# Editing a minibinder against a DUF7878 domain-containing protein

The target was a DUF7878 domain-containing protein from Pectobacteriaceae, possibly a single domain of it: MEYPPGERKTNIDFNYLTIPSVNPNPQLLSEIEGRLIIKVNDEVFFDESDILLLELAKELSAWISVGSGDFIYYSMDYEEGPILSFQETEGSWRLSSVWCDEYIEKISYNSFLKQAECFISNLVSYLNNSHINHLDGLIKKI

The starting design was a minibinder of 94 residues: NGPYAGLEYPVLVKEFRRNVPPDNPYKIRQHALQAQFSEALRRSREARHRWPAAGERPGSPDEREYLRYVNLAKELKAQISETVFGYFRYLDAQ

Predicted structure:
Amino acid sequence: MEYPPGERKTNIDFNYLTIPSVNPNPQLLSEIEGRLIIKVNDEVFFDESDILLLELAKELSAWISVGSGDFIYYSMDYEEGPILSFQETEGSWRLSSVWCDEYIEKISYNSFLKQAECFISNLVSYLNNSHINHLDGLIKKI
Amino acid sequence: NGPYAGLEYPVLVKEFRRNVPPDNPYKIRQHALQAQFSEALRRSREARHRWPAAGERPGSPDEREYLRYVNLAKELKAQISETVFGYFRYLDAQ
């Protein structure tokens, strides 16, 4: 699927992931943290540490599985408001955060969706390689 | 053991956020810790923006400041978690 002319592309990446020690702890959503980086047309929009990466993946997977509607992410660690939002207004998609002064309009829906899917896949692979398995109850199939 | 014993933290923190009124001592403590946590993250973000490429200057003042505030944020998050668990342990003991 091609992006319409003039729409902005996103990239979603993570690093510096903190994984709890070997522990069958059911609190994985609150203990898997890392740096989340979101770029729009190769410029940094969001670059924050201590993001609950697995919680984000769970919420993204739920949004993707529904197949429609806005994505608005409230983290259990932050009460100030949604730290990441991807919302449609009149056919145009915008990306915003309570930590960013400006939102970015005209985001390609398909670019964001693809990058969210890649983020989830990459995170799950990283966690599996780090011996954290049994994520099926947390991450919805998409 | 009570109705909250054995519930997982994601469940408890949602219940805490939804149902505990702002004048409850546990909520007051949690809010104070949350403000400190948010400030620590803000400071880590500022240092991170001055240190844009990991490893380019290991041990720089900006890298040290970044790591200091990231570690402080982790300590504050642990205290927030202890406050939430403490509230529900208090309820289970009533």

The site was largely acidic and built mostly from loops. Helix 1 of the binder rested against target Met76. Helix 2 ran past target Asp77, Tyr78, Glu79 and Glu80 to a second loop stretch, Glu48 to Asp50, while helix 3 reached target Ser30, Glu33 and Asp77. All structures and outcomes described here were computed by a prediction model, and real binding may differ.

1. The first design combined p.Leu41Phe and p.Arg45Lys in helix 2, and its predicted binding was weaker than that of the start. Binder Leu41 had rested against target Asp50 and Tyr78, and binder Arg45 had formed a salt bridge with target Glu48. The variant could not be placed reliably, so its contacts were unknown. Phenylalanine may have been too bulky, or lysine may have been a poor substitute for arginine's broad guanidinium group, but the pair could not separate these explanations. The start remained the current lead.

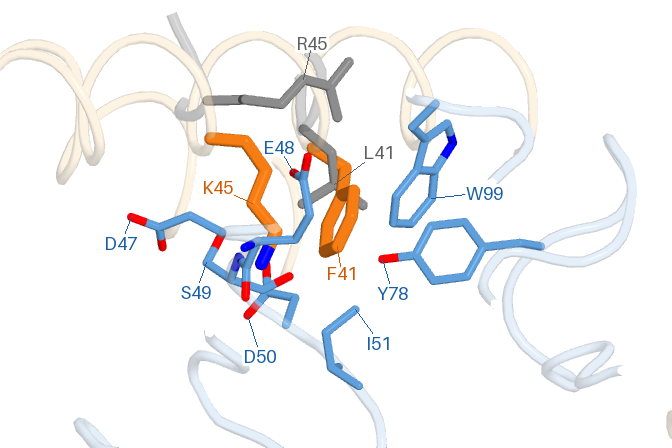
The edits p.Leu41Phe and p.Arg45Lys, laid onto the earlier pose, with old side chains in gray, new ones in orange and target residues, including Glu48, Asp50, Tyr78 and Trp99, in blue. These views use one predicted model apiece and draw its polar contacts as dashes; the text goes by what most predictions agree on, which may be fewer bonds.

2. With p.Pro10Tyr in helix 1, predicted binding became stronger. Proline had touched only target Met76. Tyrosine kept that contact, extended to target Leu29 and Glu55, and formed hydrogen bonds with target Lys58 and Glu59. This patch mixed nonpolar and charged groups, which probably suited an aromatic ring tipped with a hydroxyl that can both donate and accept hydrogen bonds. This design became the current lead.

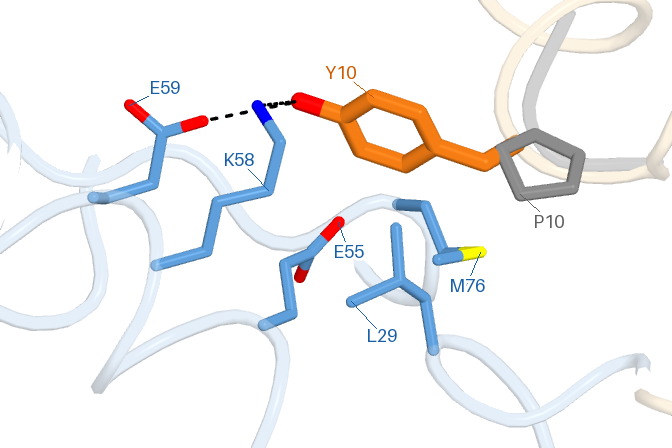
The edit p.Pro10Tyr among target Leu29, Glu55, Lys58, Glu59 and Met76.

3. Pairing p.Arg45Phe in helix 2 with p.Tyr66Gln in helix 3 weakened predicted binding. In the current lead, Arg45 lay against target Glu48 and Trp99, and binder Tyr66 was hydrogen-bonded to target Ser49. No dependable arrangement emerged for the variant. Losing a positive charge beside an acidic loop may have hurt, as may the shorter reach of glutamine. Neither edit was kept.

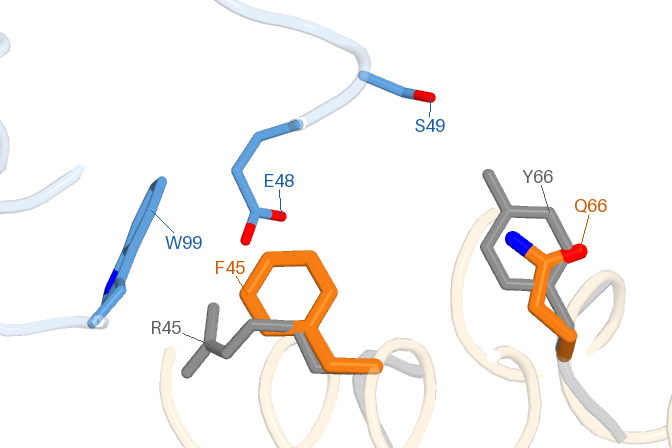
The edits p.Arg45Phe and p.Tyr66Gln, superimposed on the earlier pose beside target Glu48, Ser49 and Trp99.

4. The helix 3 edit p.Lys77Val left predicted binding about the same. Lysine had formed salt bridges with target Glu33 and Asp77, whereas valine touched target Met76 and Glu79, with the binder sitting differently on the target. The new arrangement may have made up for the lost charge pairs, so the result did not show that they were dispensable in the original one. The current lead kept Lys77.

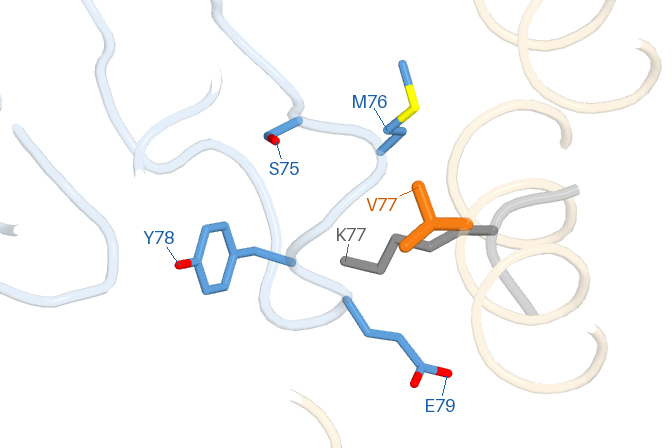
The edit p.Lys77Val near target Met76, Tyr78 and Glu79, with the old binder laid onto the new pose.

5. After p.Ala54Ser in helix 2, predicted binding was essentially unchanged. Neither side chain made a lasting contact with the target, so the added hydroxyl had no evident partner there. Elsewhere, binder Tyr10 lost its hydrogen bond to target Lys58 at no apparent cost. The edit was not carried forward.

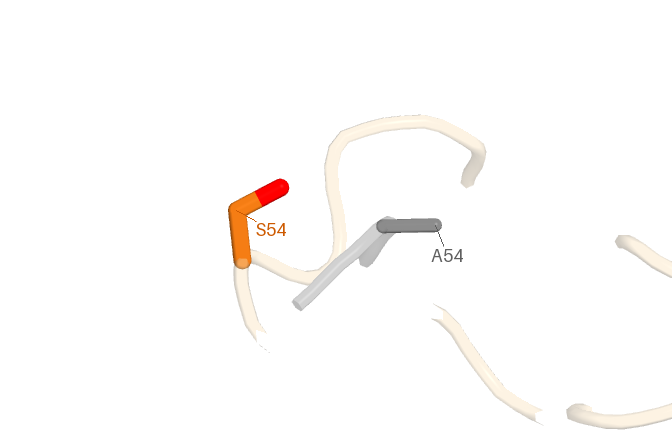
The edit p.Ala54Ser, with the old binder laid onto the new pose and no target residue near enough to draw.

6. On its own, p.Arg45His gave weaker predicted binding. Arginine had lain along target Glu48 and Trp99, and the histidine variant found no trustworthy position. Histidine is shorter and mostly uncharged at neutral pH. Because this was a single edit, it suggested more directly that arginine's length and flat, positive tip suited a spot bordered by an acid and an aromatic ring. Arg45 stayed in the current lead.

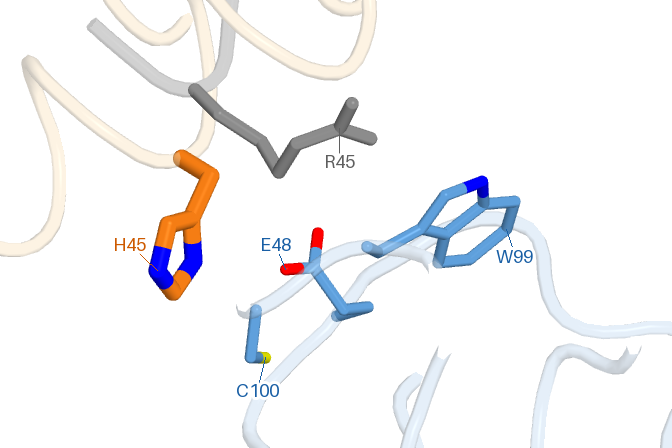
The edit p.Arg45His beside target Glu48, Trp99 and Cys100.

7. A design carrying p.Leu41Tyr in helix 2 and p.Lys74Thr in helix 3 was predicted to bind far more weakly. In the current lead, Leu41 sat against target Tyr78 and Trp99, while binder Lys74 only grazed target Asp50. The variant's placement was too uncertain to interpret. As with phenylalanine, a large ring at position 41 may have crowded the target's aromatic residues, although the loss of lysine's charge could also have contributed. Both edits were dropped.

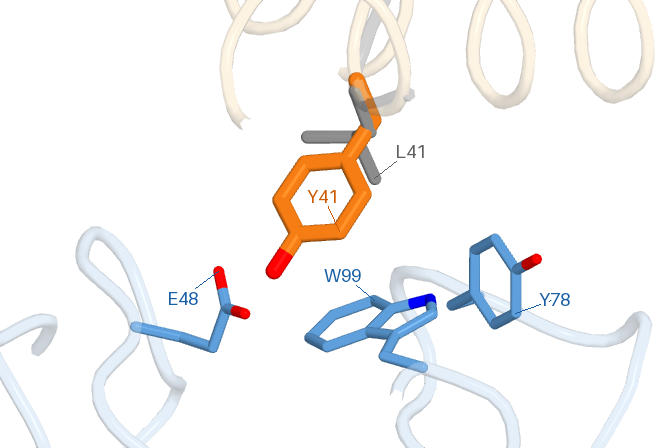
The edit p.Leu41Tyr, overlaid on the earlier pose with target Glu48, Tyr78 and Trp99.

8. When p.Glu8Ser, in the loop before helix 1, was combined with p.Gln34Arg in helix 2, predicted binding weakened. Binder Glu8 had brushed target Pro26 and Gln27, and binder Gln34 had leaned on target Glu79. The variant had no well-defined binding position, and the old contacts did not explain the loss. The current lead was retained.

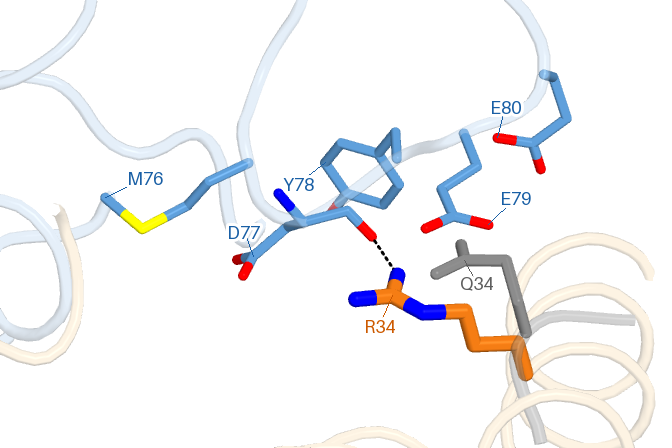
The edit p.Gln34Arg alongside the target stretch from Met76 to Glu80.

9. The single edit p.Leu41Ala made predicted binding far stronger. Leucine had pressed against target Tyr78 and Trp99, whereas alanine only skimmed Tyr78. Farther along helix 2, binder Arg48 now lay against target Asp47 and hydrogen-bonded to its backbone, and binder His49 gained a hydrogen bond to target Glu48. The bond from binder Tyr10 to target Lys58 was lost. A smaller side chain probably let the helix settle against the target loop, which also fitted the poor results with phenylalanine and tyrosine. A residue can thus make contacts of its own while hindering those of its neighbours. This design became the current lead.

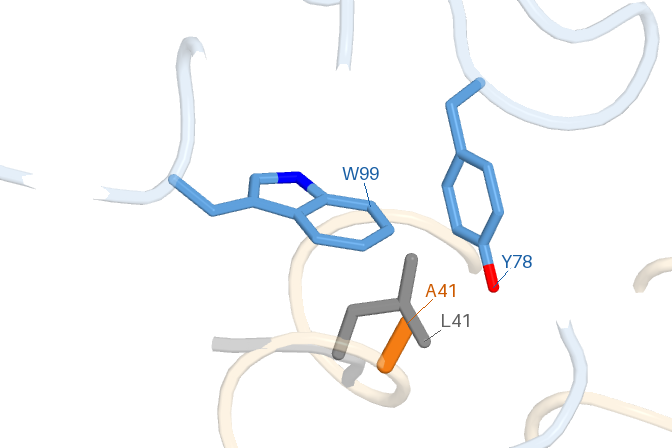
The edit p.Leu41Ala facing target Tyr78 and Trp99.

10. Together, p.Glu8Ser in the loop, p.His31Arg in helix 2 and p.Val70His in helix 3 strengthened predicted binding. Binder Ser8, like the glutamate before it, stayed at the fringe, lightly touching target Pro26 and Gln27. Binder Arg31 turned a faint contact with target Glu79 into a salt bridge, and binder His70 hydrogen-bonded to target Asp50, which valine had hardly reached. Binder Lys74 also gained salt bridges with target Glu33 and Asp50. A better charge and polar match to the acidic site was a plausible cause, though no single edit could be credited. All three entered the current lead.

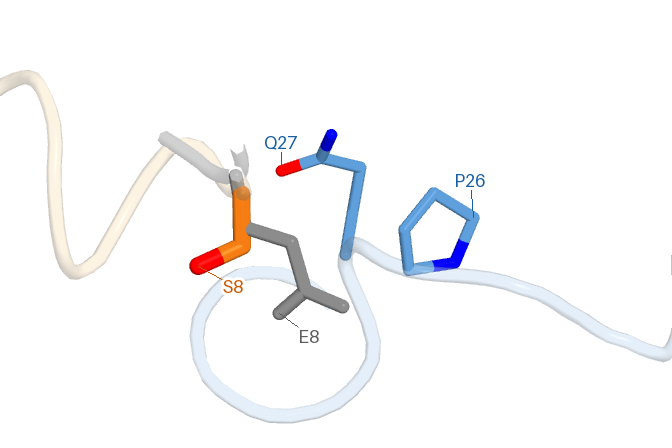
The edit p.Glu8Ser near target Pro26 and Gln27.

11. Introducing p.Val13Glu into helix 1 made little difference to predicted binding. Valine had made a nonpolar contact with target Met76, which glutamate scarcely touched. Elsewhere, binder Phe85 came to rest on target Gln27, while binder Arg45 lost its packing against target Glu48. These shifts may have offset one another, and the current lead kept Val13.

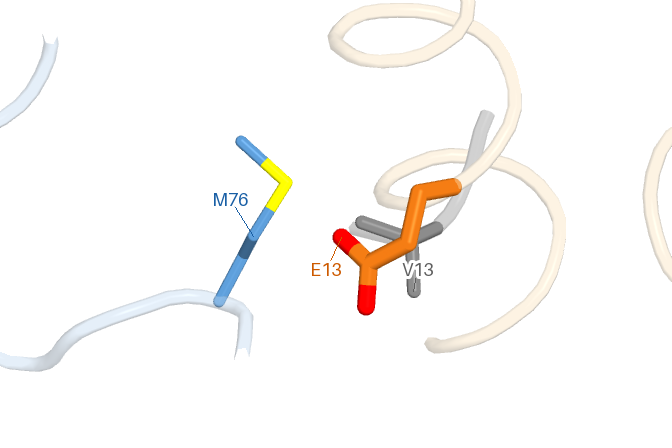
The edit p.Val13Glu next to target Met76.

12. With p.Lys74Arg in helix 3, predicted binding held steady. Arginine formed the same salt bridges as lysine, with target Glu33 and Asp50, although binder Lys77 lost a hydrogen bond to the backbone of target Ser30. Either positive side chain appeared able to serve these acids. The edit was not adopted.

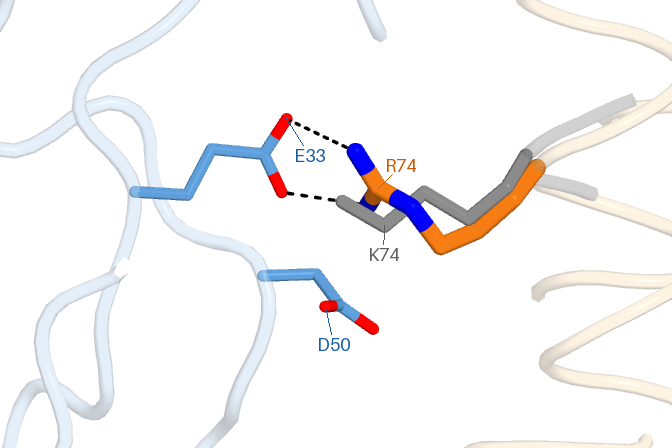
The edit p.Lys74Arg with target Glu33 and Asp50.

13. The design with p.Arg17Val in helix 1 was predicted to bind about as well as the current lead. Arginine had hydrogen-bonded to the backbone of target Met76 and formed a salt bridge with target Glu79, while valine kept only a glancing contact with Glu79. The contacts did not explain why this cost so little, though binder Arg31, which also paired with that glutamate in the current lead, may have compensated. Arg17 was retained.

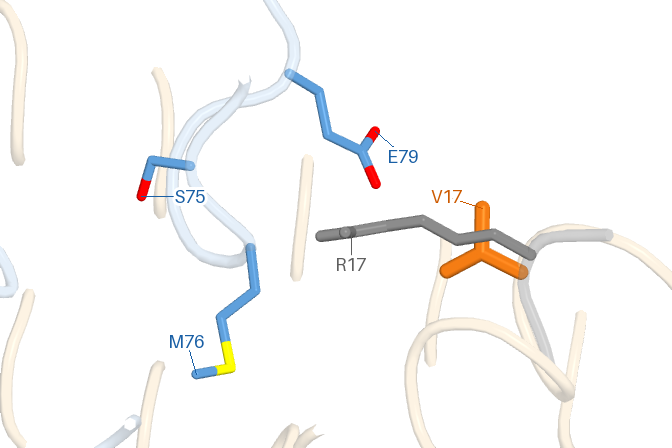
The edit p.Arg17Val beside target Ser75, Met76 and Glu79.

14. Combining p.Ala41Ser and p.Pro52Ile in helix 2 produced stronger predicted binding. Serine, still small, touched target Tyr78 as lightly as alanine had. Isoleucine just reached target Arg35 and Asp47, where proline had made no stable contact, and binder His49 lost its packing against target Glu48. These modest changes did not account for the gain. Replacing proline, which cannot donate a backbone hydrogen bond, may have steadied the helix, but neither edit was tested alone. Both passed into the current lead.

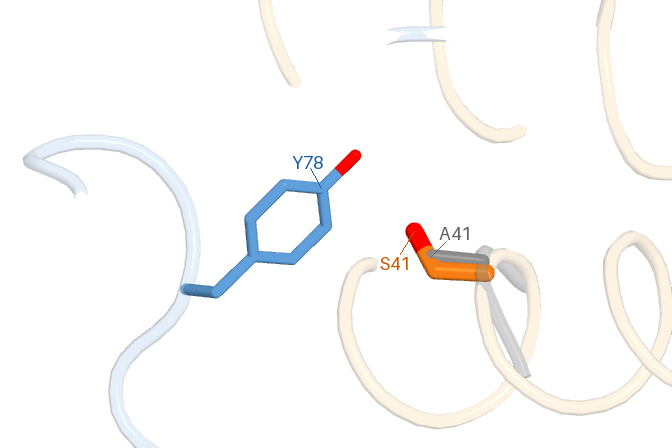
The edit p.Ala41Ser next to target Tyr78.

15. The edits p.Gln34Arg and p.Ala35Glu in helix 2, with p.Lys74Arg in helix 3, left predicted binding much as it was. Binder position 34 traded a hydrogen bond to the backbone of target Asp77 for a salt bridge with target Glu79. Position 35 had no persistent target contact before or after, and binder Arg74 preserved the bridges to target Glu33 and Asp50. Meanwhile, binder Tyr10 lost its hydrogen bond to target Glu59, and binder Arg45 lost a salt bridge with target Glu80. Those losses may have cancelled the new charge pair, and none of the edits was kept.

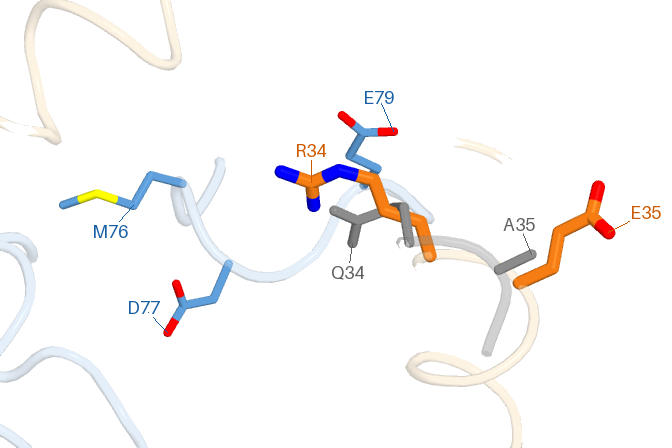
The edits p.Gln34Arg and p.Ala35Glu with target Met76, Asp77 and Glu79.

16. With p.Gln34Phe and p.Arg45Leu in helix 2, predicted binding was far weaker. Binder Gln34 had hydrogen-bonded to the backbone of target Asp77, while binder Arg45 had lain against target Glu48 and Trp99 and paired with target Glu80. The variant could not be positioned with any certainty. Neither nonpolar side chain could supply those polar interactions, a likely reason for the loss, though the share of each was unknown. The current lead stood.

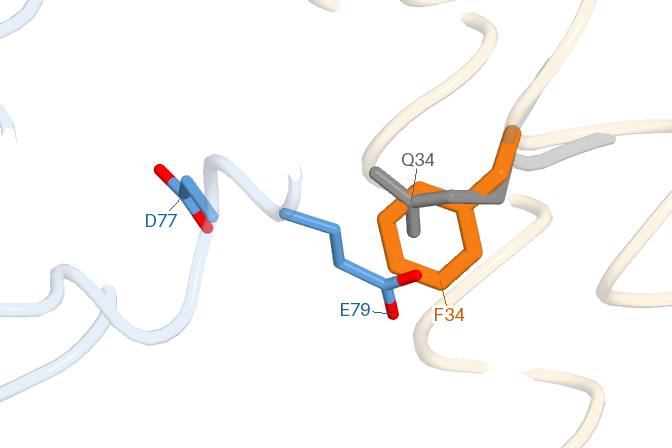
The edit p.Gln34Phe, set onto the earlier pose near target Asp77 and Glu79.

The best design overall was design 14, which carried p.Glu8Ser, p.Pro10Tyr, p.His31Arg, p.Leu41Ser, p.Pro52Ile and p.Val70His relative to the start. Its predicted binding was far stronger than the start's, and its interface was modelled with confidence.

Its sequence was: NGPYAGLSYYVLVKEFRRNVPPDNPYKIRQRALQAQFSEASRRSREARHRWIAAGERPGSPDEREYLRYHNLAKELKAQISETVFGYFRYLDAQ

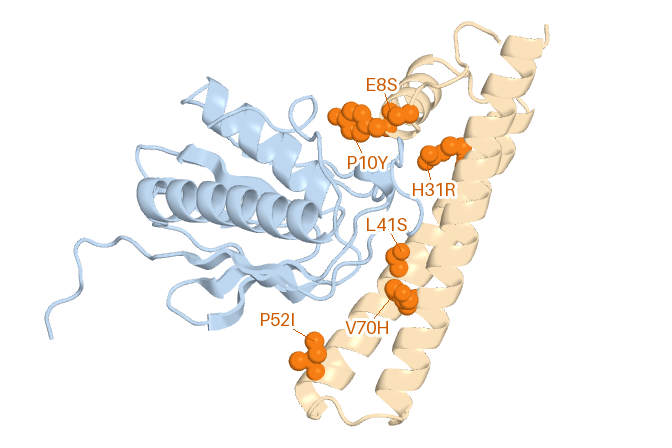
The whole final complex, with the target in pale blue, the binder in pale orange and the side chains that differ from the start as orange spheres.

Against this target, the predictions favored bulk in one place and clearance in another. At binder position 10, tyrosine spanned target Leu29, Glu55, Lys58 and Met76 and hydrogen-bonded to Glu59. At position 41, facing target Tyr78, they favored a small side chain such as alanine or serine. Binder Tyr9 and Val13 added packing on target Met76, and binder Phe37 on target Asp77 and Tyr78, although positions 9 and 37 were never varied and position 13 tolerated glutamate.

Around these, the favored designs met the target's acids with positive or hydrogen-bonding side chains. Binder Arg45, beside target Glu48, Glu80 and Trp99, had the clearest support. Binder Arg17 and Arg31 paired with target Glu79, binder Gln34 with the backbone of target Asp77, and binder Arg48 and His49 with target Asp47 and Glu48. On helix 3, His70, Lys74 and Lys77 between them engaged target Glu33, Asp50 and Asp77. Not every pairing was essential, since position 17 tolerated valine, and position 74 accepted arginine as readily as lysine. The predictions argued against replacing Arg45 and against bulk at position 41, where leucine fared far worse than alanine and aromatic rings, tried only alongside other edits, accompanied weaker predicted binding.